Fitting a helical minibinder to a DUF1036 protein

The site on this DUF1036 domain-containing protein from Bacillales mixes aromatic rings with charged side chains across strands and loops. The chemical problem was to cover the rings without stranding the charges around them. All structures and binding effects were computed with a model, not measured.

Target: MPFKFRNETNLTVWLAAAFYDPTCSSKWRKQGWFRMAPGQIITLWPGPATYSDVYFFARDTNETRKWEGNEYNVVLPLGYMGFSNGLEYYFDRCWGDPNTEPNKIRRGLIGIRATADDFTYPIR

Starting binder, 94 residues: SGDLVENLLDLAEELFGGQGENFRKARKNLRKVFKRLERKVDKAKSKYEVDRATLRAPLEALKVLQDAGVDVDDAEEEFFRRFNEIVEKYLASQ

This is the structural model for those sequences.
Amino acid sequence: MPFKFRNETNLTVWLAAAFYDPTCSSKWRKQGWFRMAPGQIITLWPGPATYSDVYFFARDTNETRKWEGNEYNVVLPLGYMGFSNGLEYYFDRCWGDPNTEPNKIRRGLIGIRATADDFTYPIR
Amino acid sequence: SGDLVENLLDLAEELFGGQGENFRKARKNLRKVFKRLERKVDKAKSKYEVDRATLRAPLEALKVLQDAGVDVDDAEEEFFRRFNEIVEKYLASQ
């Protein structure tokens, strides 16, 4: 019963997520950047989505469009800026781990409350 | 030790207190965030309820700090980590 995102735009979307992980000392895990072609679905985790605390930020490659919140501004890792504006950079680690990324950006997160165990959030 | 709110304020002071007036402006609202957390943690009936309460509180605290003009970028990761350590110590002492 997974938590998923679907890119329902005609843009390439890059997504970073932060979510509850009890194995992290901070209780927070962050993952990204997920590159999502138009129509693509990604699975954030395979377990039940209901009552999950999931936050995300997303943008297209050139940031002509972004999906951002206004309450929880956090630092997200970026790679070397010559590679898709730093978005070609994989991370999957606990919040609180030392930063080793070449660059960073501060962005607001959108909070999601899943309404079903098999849940897909539409990026529109 | 039995004062979750003051231990969290001490952490915030350690990490952000060097920013002077901006931090001082945030302190009253930080106390409100941490008192709300304390009430939720004290009323929790399960580990899940504790974890849910402690997940959001550091985000709320960061917003209070940012709204007051505090630069949190360099200490954000350490704040998240140490926040939860303090909450866990509080729970162990109960």

The binder faced the site with helices 3 (including positions 47–66) and 4 (73–88), joined by a loop containing position 72. Mutated residues are always the binder's, and their contact partners the target's. Each variant was made from the parent sequence, the best design up to that point.

1. L59F and E77D changed a leucine on target W28 and Y72 and a glutamate paired with K30. Against the parent sequence, predicted binding was about equivalent. F59 added V74, and D77 added hydrogen bonds to W95 and N99, to no evident profit. Neither was kept.

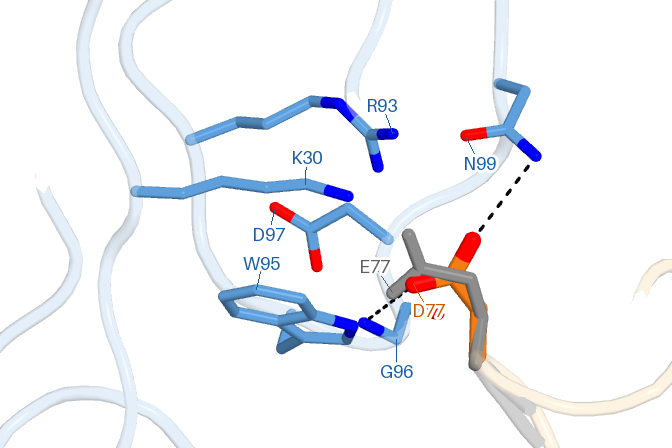
E77D near target K30, W95 and N99, with the old side chain gray, the new one orange and target residues blue. Each close-up shows one of several predicted models, with close polar atoms joined by dashes; the description keeps to bonds found in a majority of the models.

2. R56K, P58F and E77D changed an arginine paired with target D53 but near R113, a proline grazing W28, and the same glutamate. This binder was predicted to be far tighter and became the parent sequence. K56 and F58 made little contact, D77 paired with R93, and binder Y48 gained hydrogen bonds to D53. Replacing proline may have reseated helix 3, though no mutation was isolated.

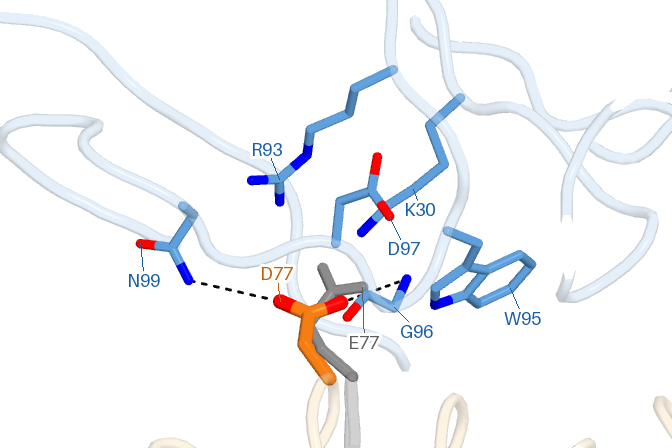
E77D beside target K30, R93, G96 and N99.

3. Y48R, K56E and N84P replaced a tyrosine on target Y20 and D53, a lysine skimming Y55 and Y72, and an asparagine on S26. In the model, they strongly disfavored binding. R48 kept Y20 but lost the D53 hydrogen bonds, and proline may have distorted helix 4.

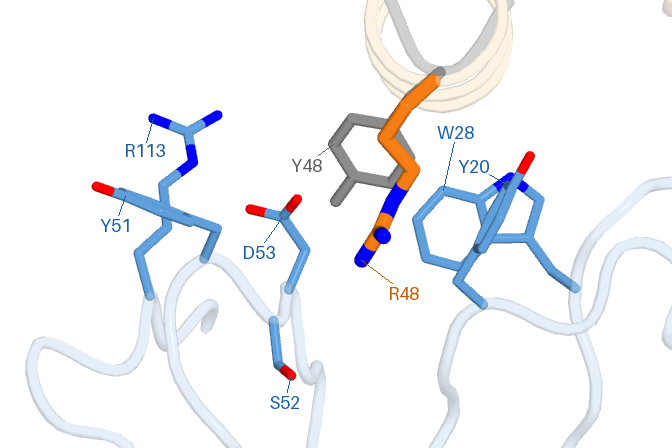
Y48R beside target Y20 and D53.

4. L59F and V72I enlarged residues resting on target Y72 and W95 and brushing R106, respectively. The variant was a roughly equivalent binder by prediction and was not kept. F59 added N73 and V74, but binder E76 lost its V74 packing and V75 hydrogen bond, suggesting an even trade.

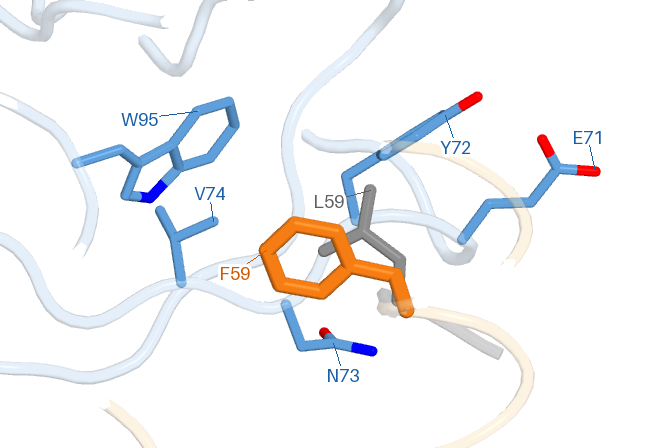
L59F among target Y72, N73, V74 and W95.

5. K56R, L62F and E76Q changed two marginal contacts and a glutamate that held target V74, V75 and R106. Computed binding was about the same, so the parent sequence stayed. R56 paired with D53 and F62 reached N73. Q76 lost the R106 salt bridge but kept the packing and V75 backbone hydrogen bond, which may matter more than charge.

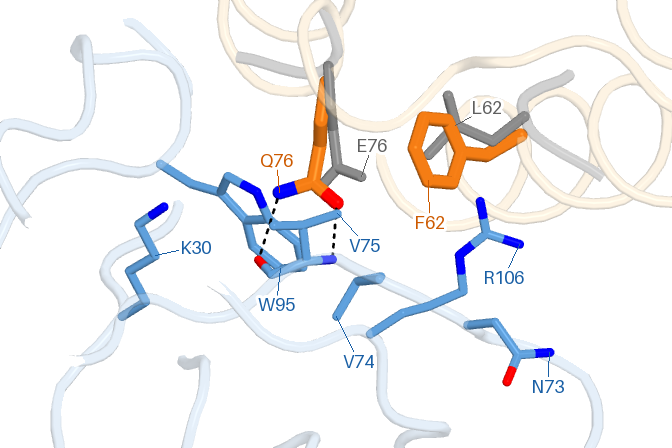
E76Q and L62F near target N73, V75 and R106.

6. Y48F and L59N removed the hydroxyl facing target D53 and the leucine on Y72 and W95. The binder was expected to be far looser. F48 lost its D53 hydrogen bonds, while N59 left W95 and bonded to the N73 backbone. Either loss could be responsible.

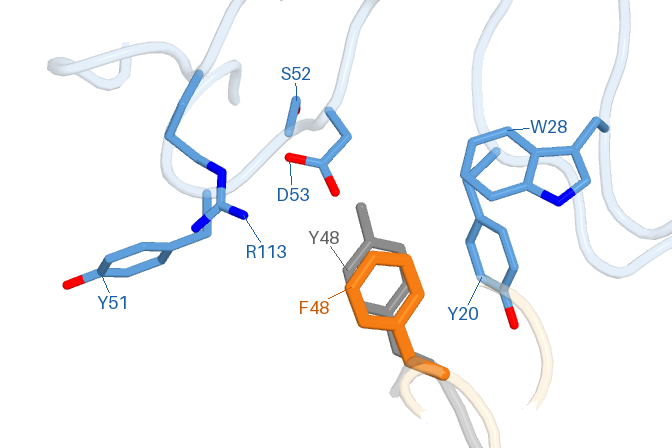
Y48F beside target Y20 and D53.

7. Y48R, E76L and D77N altered the residues holding target D53, R106 and R93, respectively. Together they heavily disfavored predicted binding. The model could not place the binder reliably, so no contacts explain the result.

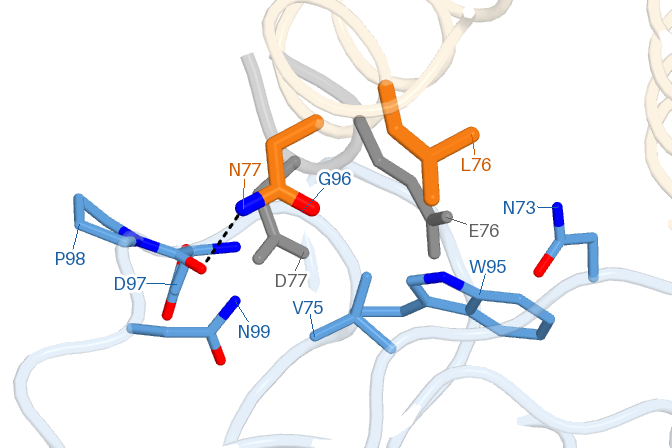
D77N and E76L with target V75, W95 and G96.

8. Q66D, E76L and N84L changed a glutamine on target R106, the glutamate on V75 and R106, and the asparagine on S26. The modelled variant was a much weaker binder. D66 paired with R106, but L76 kept only V75 packing, and binder D77 left G96. Leucine cannot make the side-chain hydrogen bonds that glutamate or glutamine can, which probably contributed.

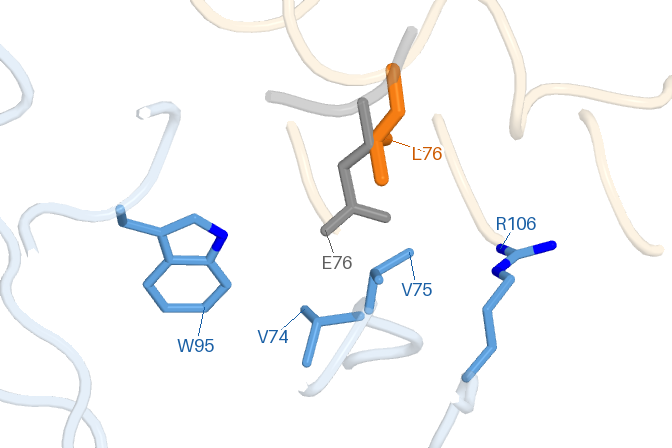
E76L beside target V75 and R106.

9. K47L, D74N and N84T replaced a lysine near target K27, an aspartate paired with K104, and the asparagine on S26. Predicted binding was essentially unchanged, and none was kept. L47 made no lasting contact, N74 hydrogen-bonded to K104, and T84 kept S26, suggesting tolerant positions.

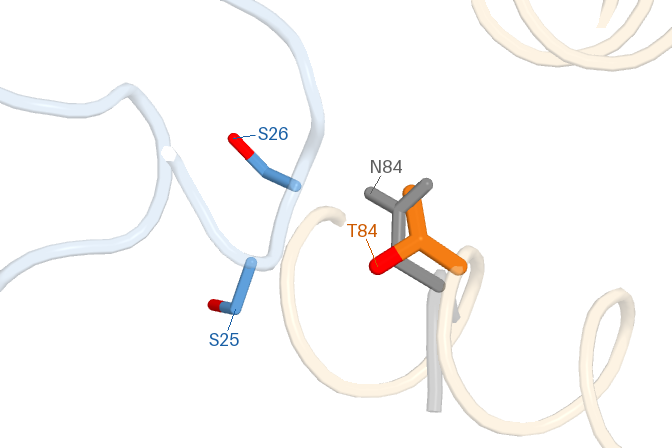
N84T beside target S25 and S26.

10. K47E and V72Q changed that lysine, facing the like charge of target K27, and the valine brushing R106. The binder was predicted to be tighter and became the parent sequence. E47 paired with K27 and Q72 lay against R106, while binder Q66 and E76 gained hydrogen bonds to N73 and W95. Turning repulsion into attraction plausibly helped, although Q72 may share the credit.

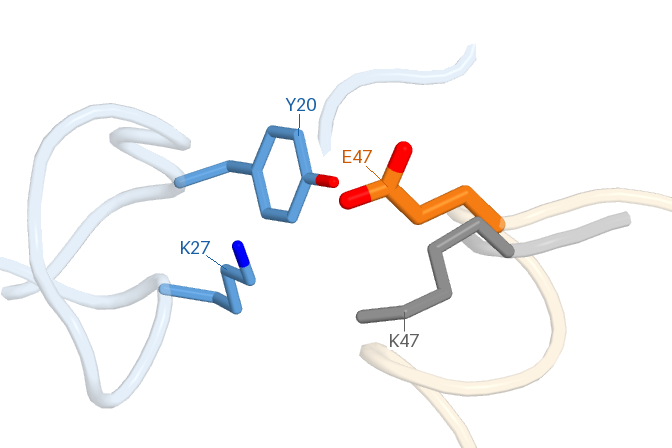
K47E beside target Y20 and K27.

11. R52Y, D73I and E76W replaced an arginine paired with target D53 and two acids paired with R106. They sharply disfavored binding in the model. The new side chains all packed against the target, but apparently could not make up for the lost salt bridges and hydrogen bonds.

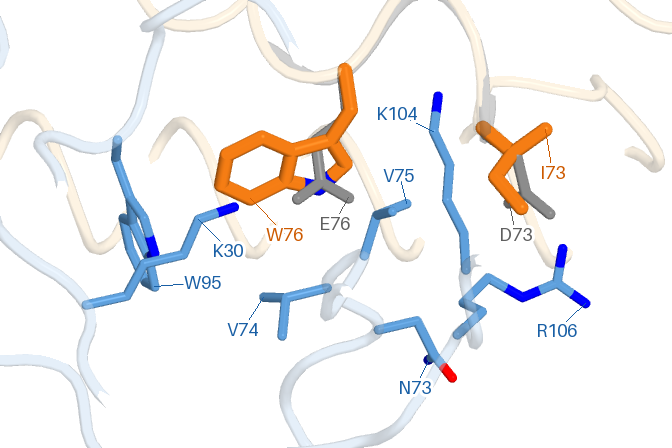
E76W and D73I near target V75, W95, K104 and R106.

12. R52Q and F58M changed the same arginine and a phenylalanine grazing target W95. This variant was a weaker predicted binder. Q52 held D53 by a hydrogen bond only, and binder L59 left W95. Escaping the like charge of R113 seemingly did not cover those losses.

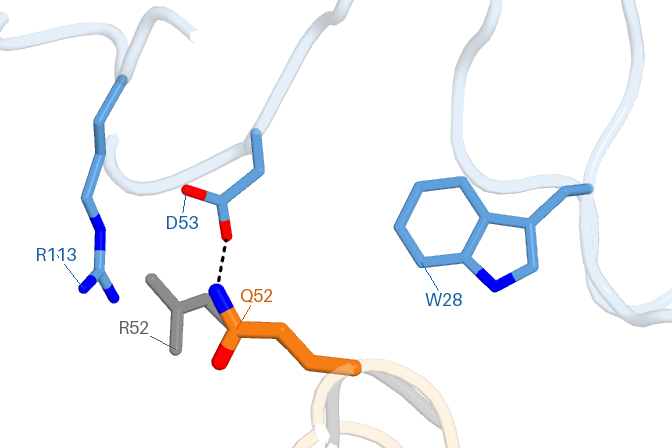
R52Q beside target D53 and R113.

13. K56D and F80P replaced the peripheral lysine and a phenylalanine against target S26, W28 and W95. Computed binding was far weaker. D56 hardly met the target, and P80 retained only W95. Proline probably both uncovered W28 and strained helix 4.

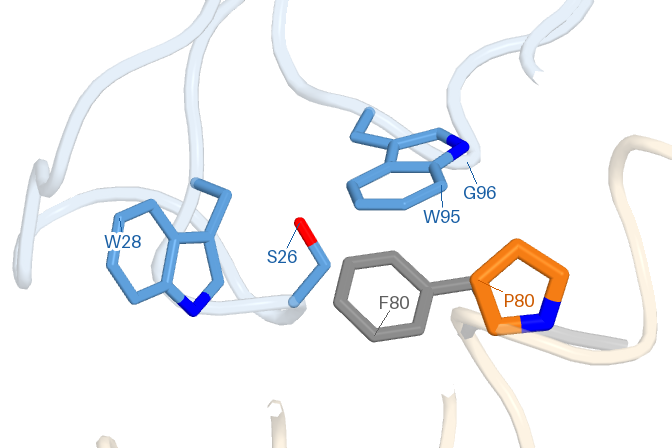
F80P among target S26, W28 and W95.

14. L59I and F80S changed the leucine on target Y72 and W95 and that same phenylalanine. The binder was expected to be much looser. I59 kept both partners, whereas S80 scarcely reached the target, making the missing ring the likelier cause.

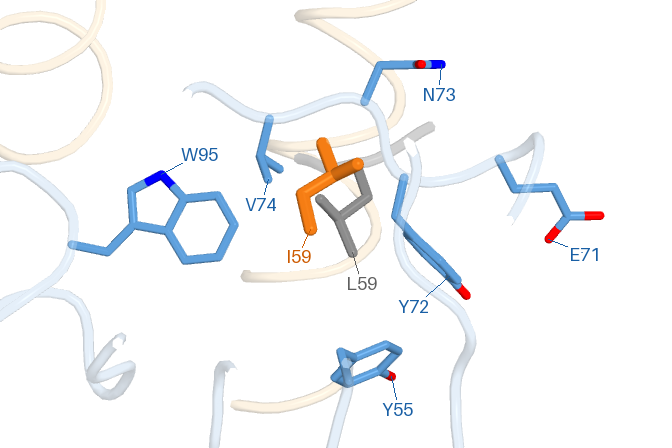
L59I beside target Y72 and W95.

15. K63R, Q72K and R81L altered residues lying on target E71, R106 and G96, respectively. They disfavored predicted binding. R63 drew away from E71, L81 kept G96, and binder Q66 lost N73. K72 set a positive charge beside R106, a likely penalty.

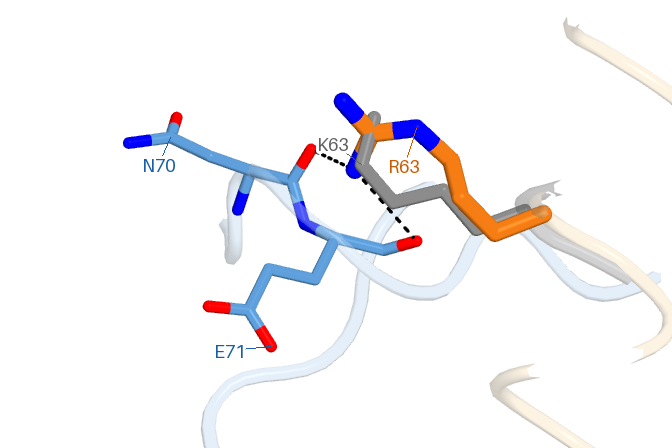
K63R beside target N70 and E71.

16. D51E, Q72H and D74Q changed an aspartate hydrogen-bonded to target Y20, the glutamine on R106, and the partner of K104. The modelled variant was a far weaker binder. H72 bonded to R106, but the longer E51 lost the Y20 hydrogen bond and Q74 nearly left K104. Reach may be critical at these aspartates.

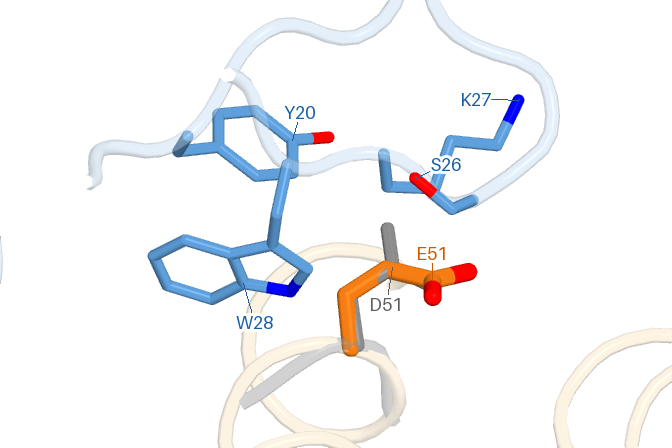
D51E beside target Y20, K27 and W28.

17. L55M and E76K replaced a leucine on target W28, Y55 and W95, and the glutamate on V75, W95 and R106. Predicted binding was weaker. M55 kept its partners, while K76 exchanged the glutamate's contacts for an N73 backbone hydrogen bond and faced R106, so charge reversal was the likelier cause.

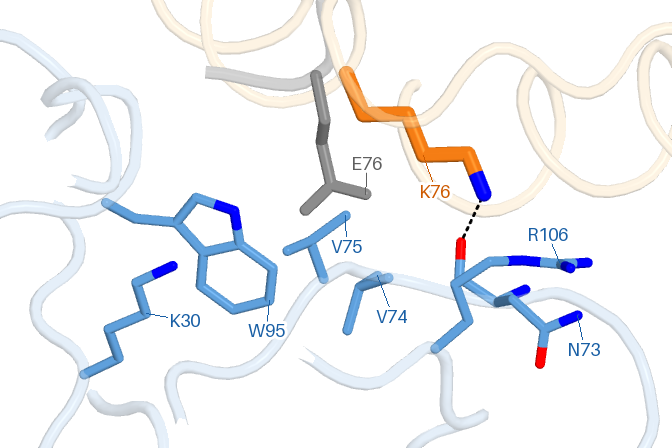
E76K near target N73, V75 and R106.

18. Y48M, D73Y and N84T changed the residues on target Y20 and D53, on V75 and R106, and on S26. The binder was computed to be looser. M48 kept only Y20, Y73 moved to K104, and T84 stayed on S26. The lost links to D53 and R106 probably account for it.

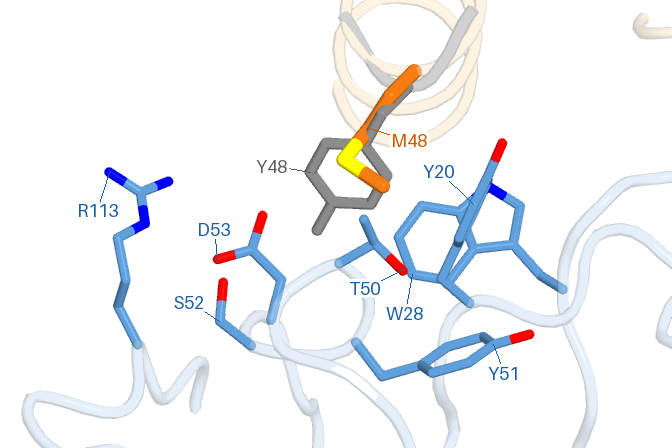
Y48M beside target Y20 and D53.

19. E47W, L55M and F80M replaced the partner of target K27 and two residues on W28 and W95. They strongly disfavored modelled binding. W47 gave up the salt bridge, M55 lost Y55, and M80 lost W28. Flexible methionines may cover these rings less well.

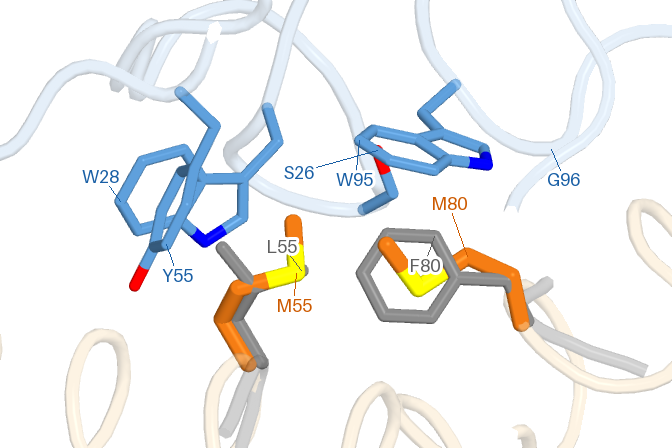
F80M and L55M among target W28, Y55 and W95.

The best design was variant 10, carrying K47E, R56K, P58F, V72Q and E77D. It was predicted to bind far better than the start, with a confidently modelled interface.

Final binder: SGDLVENLLDLAEELFGGQGENFRKARKNLRKVFKRLERKVDKAKSEYEVDRATLKAFLEALKVLQDAGVDQDDAEDEFFRRFNEIVEKYLASQ

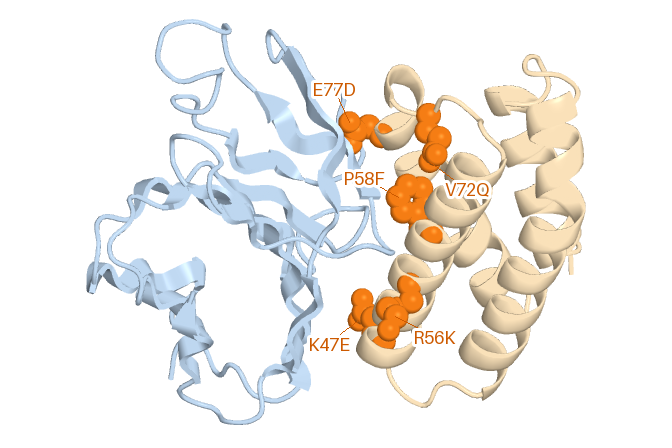
The final complex, with the target pale blue, the binder pale orange and side chains differing from the start as orange spheres.

The predictions favor a hydrophobic center with matched polar edges, although combined mutations make each assignment an inference. At the center, binder L55, L59 and F80 covered target W28, Y55, Y72 and W95; position 59 also accepted phenylalanine. Along helix 3, the model favored an acid at 47 for target K27, tyrosine at 48 and arginine at 52 for D53, and aspartate at 51 for Y20. Beyond it, the model favored neutral glutamine at 72 and acids at 73 and 76 around target R106, with aspartates at 74 and 77 for K104 and R93. Glutamine at 76 and asparagine at 74 were tolerated. The predictions argue against prolines in these helices, positive charge near target R106, hydrophobic replacements for the polar anchors, and giving up the ring of binder Y48 or F80.